The target is sporulation protein YabP from Eubacteriales.

Target sequence: MSDEFNKKKHTFFMANRETAEISGVTDVDSFNEEEITAVTDYGEMMIKGSGLQVEALDLETGVLKIGGNVAAVVYTERKVSKSKFGRLFS

Starting nanobody, numbered sequentially along its chain: QVQLQESGGGLVQPGGSLRLSCAASGSIFRYNTMGWYRQTPGNQRELVATISIKGRTSYADSLKGRFTISRENAENTVYLQMNSLKPEDTAIYYCKYMGLPRGGILIQYWGQGTQVTVSS

Modelled complex:
């Protein structure tokens, strides 16, 4: 099971709402010109905007670089599975 | 390399429906997003909808509710169900494959396009 106390360090740096460098990225889900979704140990990160592009991804270092016009950055908490409650026979 | 084969375009009356499909083959990337874009004469291609390999969808705001994107990962095929078609939906519809290599730069492939014509 994953150790939630051993979270990968995450940083987010953005310049002029036109470029961003993100570290601590463990996965990437969606990427198009209006939305890029990345997974971190601190939540799912959704970047919305226009003309967005993934300029680089290196999952060994966990670095994601993006460009375009950034309008919003939103984190949502990853839902912890309720599997032990879901495994209780009803 | 990724090859894209589009199908399903054609002529349809207003209010009608079409289903586009696009099959990707070749060197498929672990991380990919597929989608549909459309273009009318004299304009830039515009995003219609995308779907990631994990099933996350994104739609252009003006098309929400009429168009549905889906994919079958076993066949690397994306579908666009277009309902309640209007004359302003007339365009060339392009399939796009966006692949993200493990340690590299985003790679993009376009299909040849399929014409959709909605006329009374």
């Amino acid at each position: 099971m994953s150790d939630e106390f051993n979270k990968k360090k995450h940083t987010f740096f953005m310049a002029n709402r036109e470029t961003a460098e993100i570290s601590g990225v463990t996965d990437v889900d969606s990427f198009n010109e209006e939305e890029i979704t990345a997974v971190t140990d601190y939540g799912e990160m959704m970047i919305k905007g226009s003309g967005l592009q993934v300029e680089a991804l290196d999952l060994e270092t966990g670095v994601l670089k993006i460009g375009g016009n950034v309008a919003a950055v939103v984190y949502t908490e990853r839902k912890v599975s309720k599997s032990k409650f879901g495994r209780l026979f009803s | 390399q990724v090859q894209l084969q589009e199908s399903g375009g054609g002529l349809v009356q207003p209010g009608g429906s079409l289903r586009l499909s696009c099959a990707a083959s070749g060197s498929i990337f672990r991380y990919n997003t597929m989608g549909w874009y459309r273009q009318t004469p004299g304009n830039q291609r515009e995003l219609v909808a995308t779907i990631s390999i994990k099933g996350r969808t994104s739609y252009a705001d003006s098309l929400k509710g009429r168009f549905t994107i889906s994919r079958e990962n076993a066949e690397n095929t994306v579908y666009l169900q277009m309902n309640s078609l209007k004359p302003e939906d007339t365009a060339i519809y392009y399939c796009k494959y966006m692949g993200l290599p493990r340690g590299g730069i985003l790679i993009q492939y376009w299909g040849q396009g399929t014409q959709v014509t909605v006329s009374s």

All structures and binding outcomes described here are computed predictions, not measurements.

## T50L

Does T50L weaken or strengthen the predicted association with the target? It weakens it. In the starting design, our first reference, CDR2 residue Thr50 rests against the target's Asn32 and hydrogen-bonds to it. The variant cannot be placed reliably on the target. Leucine is larger and has no hydroxyl, so it probably suits this polar partner poorly.

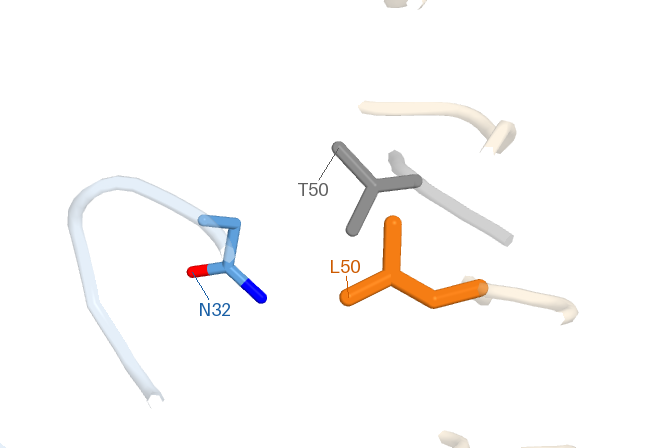
T50L beside target Asn32, with the old side chain gray, the new one orange and the target blue. Dashes in these pictures mark polar contacts in a single prediction; a bond that most other predictions lack is treated as absent in the text.

## S52L

Should we expect S52L to boost binding? No, expect a decline. Ser52, also in CDR2, hydrogen-bonds to the target's Asp29 and lies against its Ser30. The model finds no convincing arrangement with leucine, which plausibly crowds the site while offering the aspartate no hydrogen bond. The reference stays as it is.

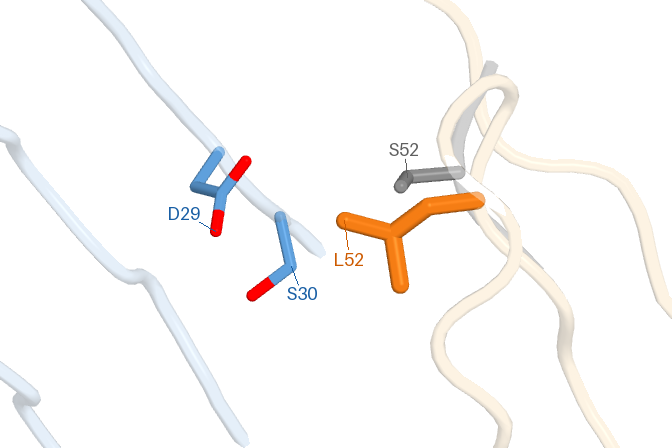
S52L with target Asp29 and Ser30.

## T33L/G104P

Is T33L/G104P predicted to bind more strongly? No, it appears to bind more weakly. In the reference, Thr33 of CDR1 touches the target's Phe31, and Gly104 of CDR3 pairs with target Leu57 through a backbone hydrogen bond. The variant's binding geometry is uncertain. Leucine adds bulk, while proline restricts the backbone and lacks an amide hydrogen, so either change could be responsible. Neither is kept.

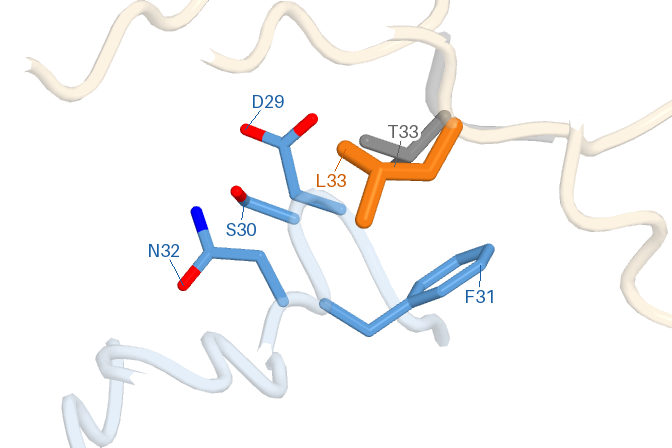
T33L near target Ser30 and Phe31, with the variant laid onto the earlier design's pose.

## K54R/G103R

Should K54R/G103R be avoided? No, it boosts predicted binding greatly, and this variant becomes the reference. In CDR2, Arg54 does what lysine did, forming a salt bridge with the target's Asp27 and leaning on Asp29. In CDR3, Gly103 only grazed target Leu57, whereas Arg103 lies along Asp58 and forms a salt bridge with it.

Elsewhere, binder Tyr31 gains contact with target Val28, framework residue Leu47 reaches target Asn32, and binder Arg102 makes a backbone hydrogen bond with target Leu59. The new charge pair is an attractive explanation, but this variant cannot divide the credit between its two changes.

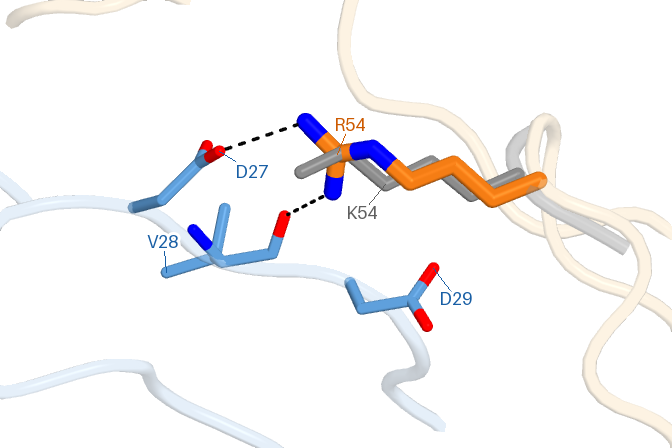
K54R with target Asp27, Val28 and Asp29.

## G104L

Would the binder bind better or worse after G104L? Much worse, according to the prediction, so the reference stands. Gly104 holds CDR3 against the backbone of target Leu57, and with leucine no dependable complex emerges. Glycine permits close approach and unusual backbone angles, and this spot may need one or both.

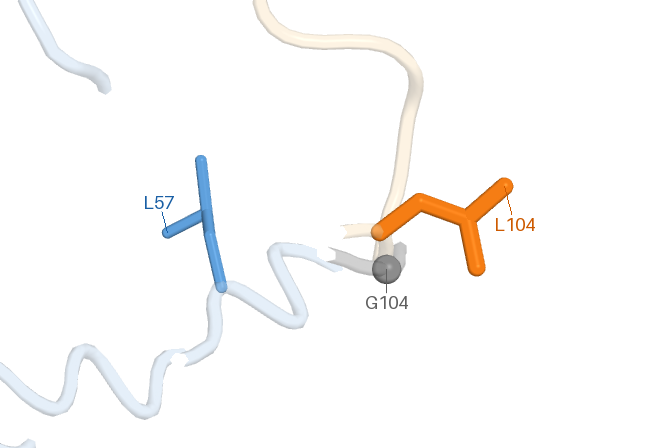
G104L next to target Leu57.

## N32K/R56T

Does N32K/R56T weaken or strengthen the modelled association? It does neither, and the reference is retained. The binder's Asn32, in CDR1, only brushes target Phe31, and lysine stays similarly peripheral, near Asp29 and Phe31. Arg56 in CDR2 forms salt bridges with target Asp29 and Glu44 and lies across Ser30 and Thr37. Threonine replaces all this with a hydrogen bond to Asp29, and binder Leu47 loses touch with target Asn32.

The contacts do not explain why so little changes. Threonine's hydrogen bond may suffice, or the added lysine may compensate near this acidic surface.

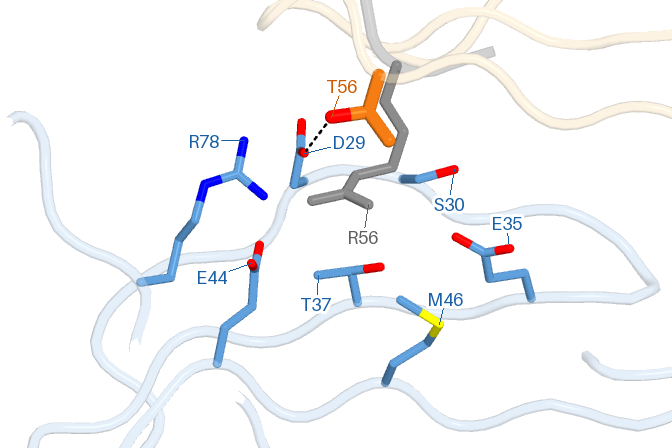
R56T among target residues including Asp29, Ser30, Thr37 and Glu44.

## R56Y

Should we expect R56Y to boost binding? No, expect a steep decline, which leaves the reference in place. Tyrosine touches target Asp29 and Ser30 but gives up arginine's salt bridges. Binder Ser52 shifts its hydrogen bond from Asp29's side chain to its backbone, while binder Tyr31 and Leu47 lose contact with target Val28 and Asn32, respectively.

Lost charge may not be the whole story, since the threonine variant was tolerated. That variant, however, kept a polar bond from position 56 to Asp29 and carried an extra lysine.

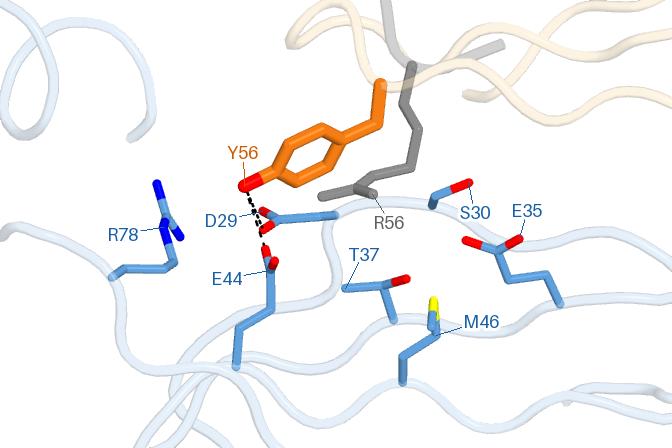
R56Y with target Asp29, Ser30, Glu44 and their neighbors.

## Y31N

Is Y31N predicted to bind more strongly? No, it appears comparable and is not carried forward. Tyr31 in CDR1 hydrogen-bonds to target Asp27 and contacts Val28, Phe31 and Leu59. Asparagine keeps the Phe31 contact and hydrogen-bonds to the backbone of Val28. Binder Thr33 loses a hydrogen bond to the backbone of target Phe31, and binder Ser52 no longer rests on Asp29. The aromatic ring seems dispensable, perhaps because the new backbone bond offsets the losses.

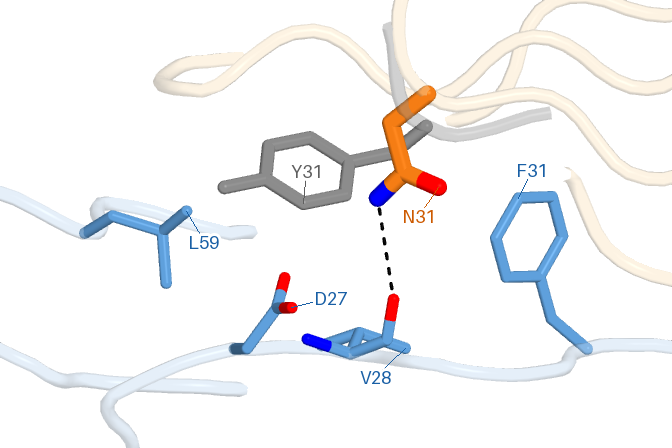
Y31N with target Asp27, Val28, Phe31 and Leu59.

## R56L

Should R56L be avoided? Yes, predicted binding drops sharply. Leucine covers target Asp29, Ser30 and Thr37 but cannot form arginine's salt bridges. Binder Ser58 gains a hydrogen bond to target Glu35, yet CDR1 loosens: Tyr31 leaves target Val28, and Thr33 loses its bond to the Phe31 backbone. As with tyrosine, covering this patch without a polar bond to Asp29 seems insufficient. The reference keeps Arg56.

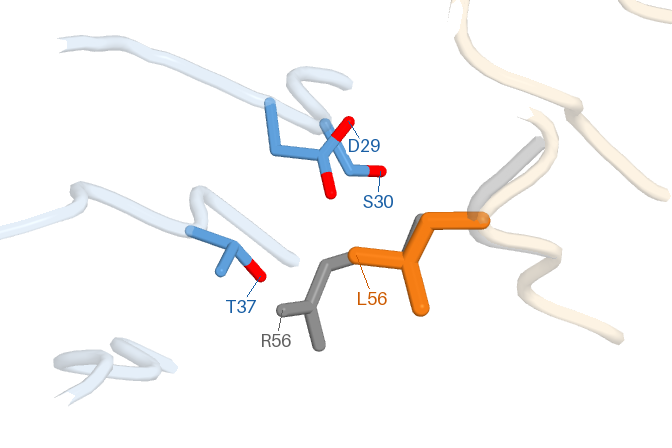
R56L near target Asp29, Ser30 and Thr37, with the old binder laid onto the new pose.

## R103S

Would the binder bind better or worse after R103S? Worse, the model suggests, so Arg103 stays. Serine still touches target Asp58, but a hydrogen bond replaces the salt bridge. This points to the value of a long, positively charged side chain here, and suggests that Arg103 contributed to the earlier gain from K54R/G103R.

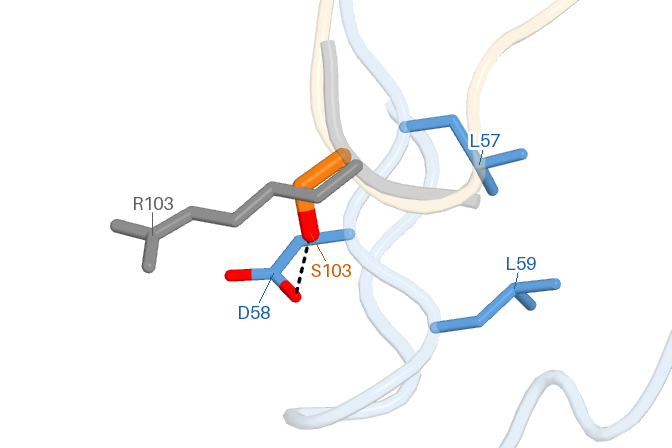
R103S with target Leu57, Asp58 and Leu59.

## R56Y/R102P

Does R56Y/R102P weaken or strengthen the predicted association? It weakens it greatly, and the reference is unchanged. Tyr56 touches target Ser30 and hydrogen-bonds to Glu35, in place of arginine's salt bridges to Asp29 and Glu44. In CDR3, Pro102 preserves the backbone hydrogen bond to target Leu59 but loses arginine's packing against it.

Binder Ser52 and Ser58 gain hydrogen bonds to the target's Asp29 backbone and Glu35, respectively, while Tyr31 and Leu47 again lose their Val28 and Asn32 contacts. R56Y alone causes a large predicted drop, so proline's own effect remains unclear.

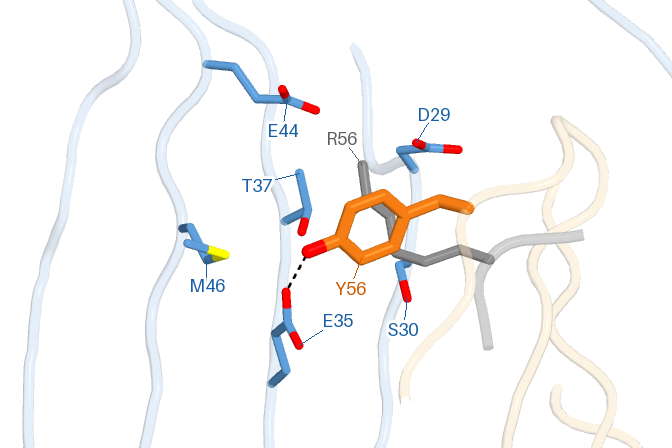
R56Y near target Asp29, Ser30, Glu35 and Glu44.

## L100M

Should we expect L100M to boost binding? No, expect a large decline. Leu100 in CDR3 nestles against a hydrophobic patch formed by target Phe31, Val54 and Leu57. Methionine is also hydrophobic, yet the model cannot settle on a bound position for the variant. Leucine's branched shape may fit better than a longer, more flexible chain, and it remains in the reference.

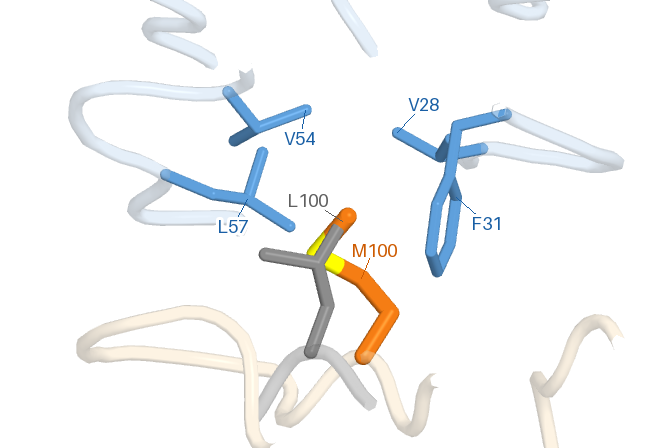
L100M with target Val28, Phe31, Val54 and Leu57.

## R102M/G104F

Is R102M/G104F predicted to bind more strongly? No, it appears to bind far more weakly and is set aside. In the reference, Arg102 and Gly104 fasten CDR3 to the backbone of target Leu59 and Leu57, respectively. The variant yields no trustworthy geometry. Given the G104L result, phenylalanine is the likelier cause, though methionine's effect is not isolated.

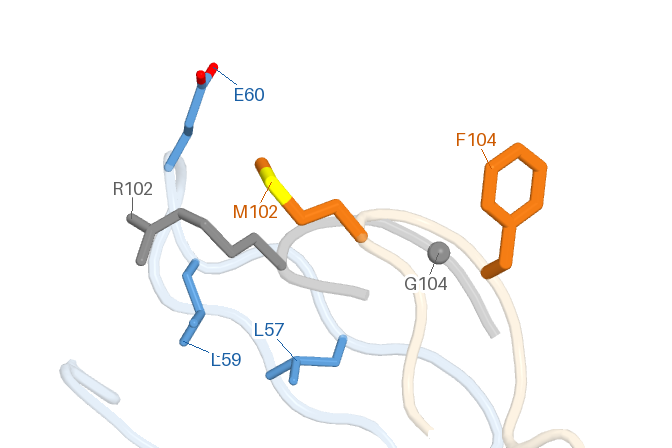
R102M/G104F with target Leu57, Leu59 and Glu60.

## G99A

Should G99A be avoided? Yes, predicted binding falls steeply, so glycine stays. Gly99 in CDR3 hardly touches target Phe31, and alanine makes no lasting contact. The losses appear in CDR1, where Tyr31 parts from target Val28 and Leu59, and Thr33 loses its hydrogen bond to the Phe31 backbone. Even a methyl group may alter how the loops sit together.

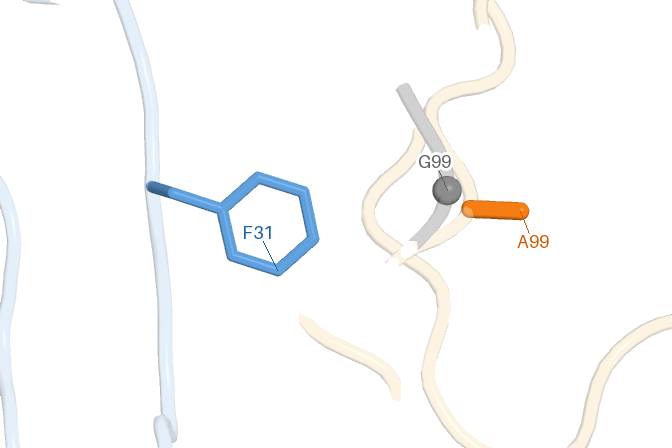
G99A near target Phe31.

## G104S

Would the binder bind better or worse after G104S? Far worse, by prediction, and the reference holds. Where glycine pairs with the backbone of target Leu57, serine leaves the whole docking arrangement in doubt. Since a small polar residue fares as poorly as leucine, the position probably needs glycine's backbone freedom or its lack of a side chain.

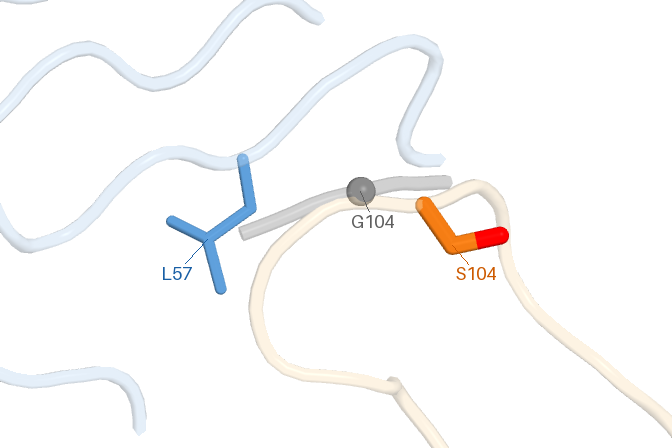
G104S next to target Leu57.

## T33V

Does T33V weaken or strengthen the modelled association? It strengthens it, and the variant becomes the reference. Thr33 touches target Phe31 and hydrogen-bonds to its backbone. Valine gives up that bond but packs against both Ser30 and Phe31, while binder Leu47 loses contact with target Asn32.

Valine has nearly threonine's shape, with a methyl replacing the hydroxyl, so nonpolar contact seems more useful here than the hydrogen bond. The earlier leucine at this position came with G104P and cannot be judged separately.

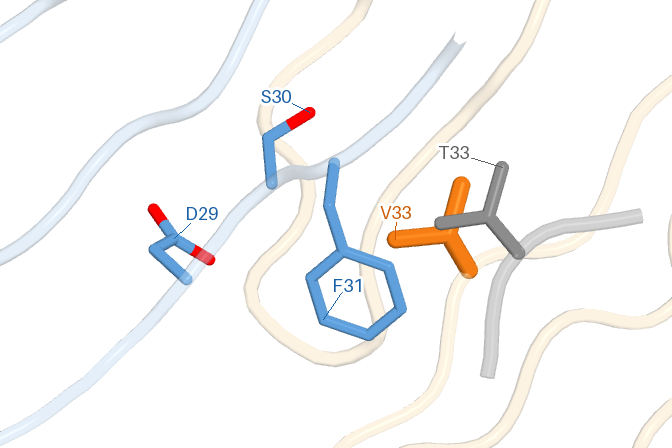
T33V with target Asp29, Ser30 and Phe31.

## Y31I

Should we expect Y31I to boost binding? Yes, a boost is likely, and the change is kept. Isoleucine retains tyrosine's contacts with target Val28 and Phe31 but drops the Asp27 hydrogen bond and the Leu59 contact. Binder Leu100 now reaches target Val28, while binder Met98 loses contact with target Asn32. A compact hydrophobic residue may let CDR1 and CDR3 close around this patch more snugly than tyrosine or asparagine does.

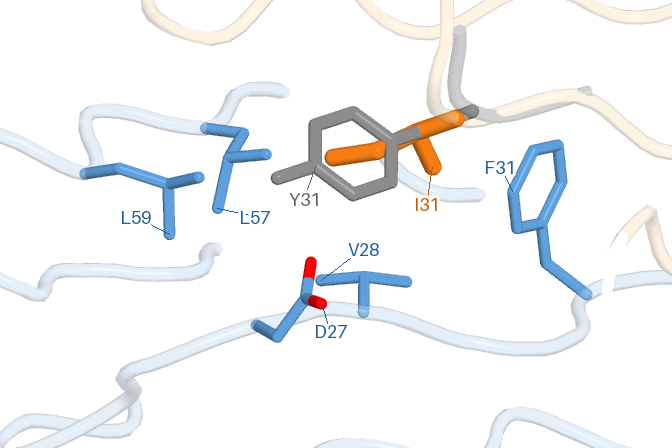
Y31I with target Asp27, Val28, Phe31, Leu57 and Leu59.

## The resulting design

The best design overall carries Y31I/T33V/K54R/G103R and is predicted to bind far better than the start, with a confidently modelled interface.

Final sequence: QVQLQESGGGLVQPGGSLRLSCAASGSIFRINVMGWYRQTPGNQRELVATISIRGRTSYADSLKGRFTISRENAENTVYLQMNSLKPEDTAIYYCKYMGLPRRGILIQYWGQGTQVTVSS

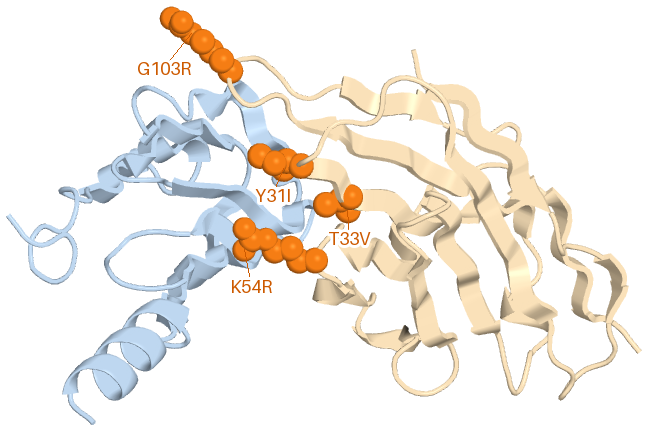
The final complex, with the target pale blue, the binder pale orange and side chains that differ from the start as orange spheres.

## What this target wants

The predictions favor compact hydrophobic side chains around the target's Phe31 and the neighboring Val28, Val54 and Leu57. The binder's Ile31, Val33 and Leu100 fill this role, with Met98 and Leu106 also touching Phe31.

Around that patch, they favor positive charges facing the target's acidic residues. Binder Arg30 and Arg54 meet Asp27, Arg56 meets Asp29 and Glu44, Lys96 meets Glu33, and Arg103 meets Asp58. Of these, only Arg56 and Arg103 are probed by single changes. Small hydroxyl-bearing residues suit binder positions 50 and 52, which hydrogen-bond to target Asn32 and Asp29. CDR3 also pairs with the target backbone at Leu57 and Leu59, and does best with glycine at both 99 and 104.

The predictions argue against replacing either glycine, against leucine at 50 or 52, against tyrosine or leucine at 56, and against serine at 103. Even the seemingly mild swap to methionine at 100 is best avoided.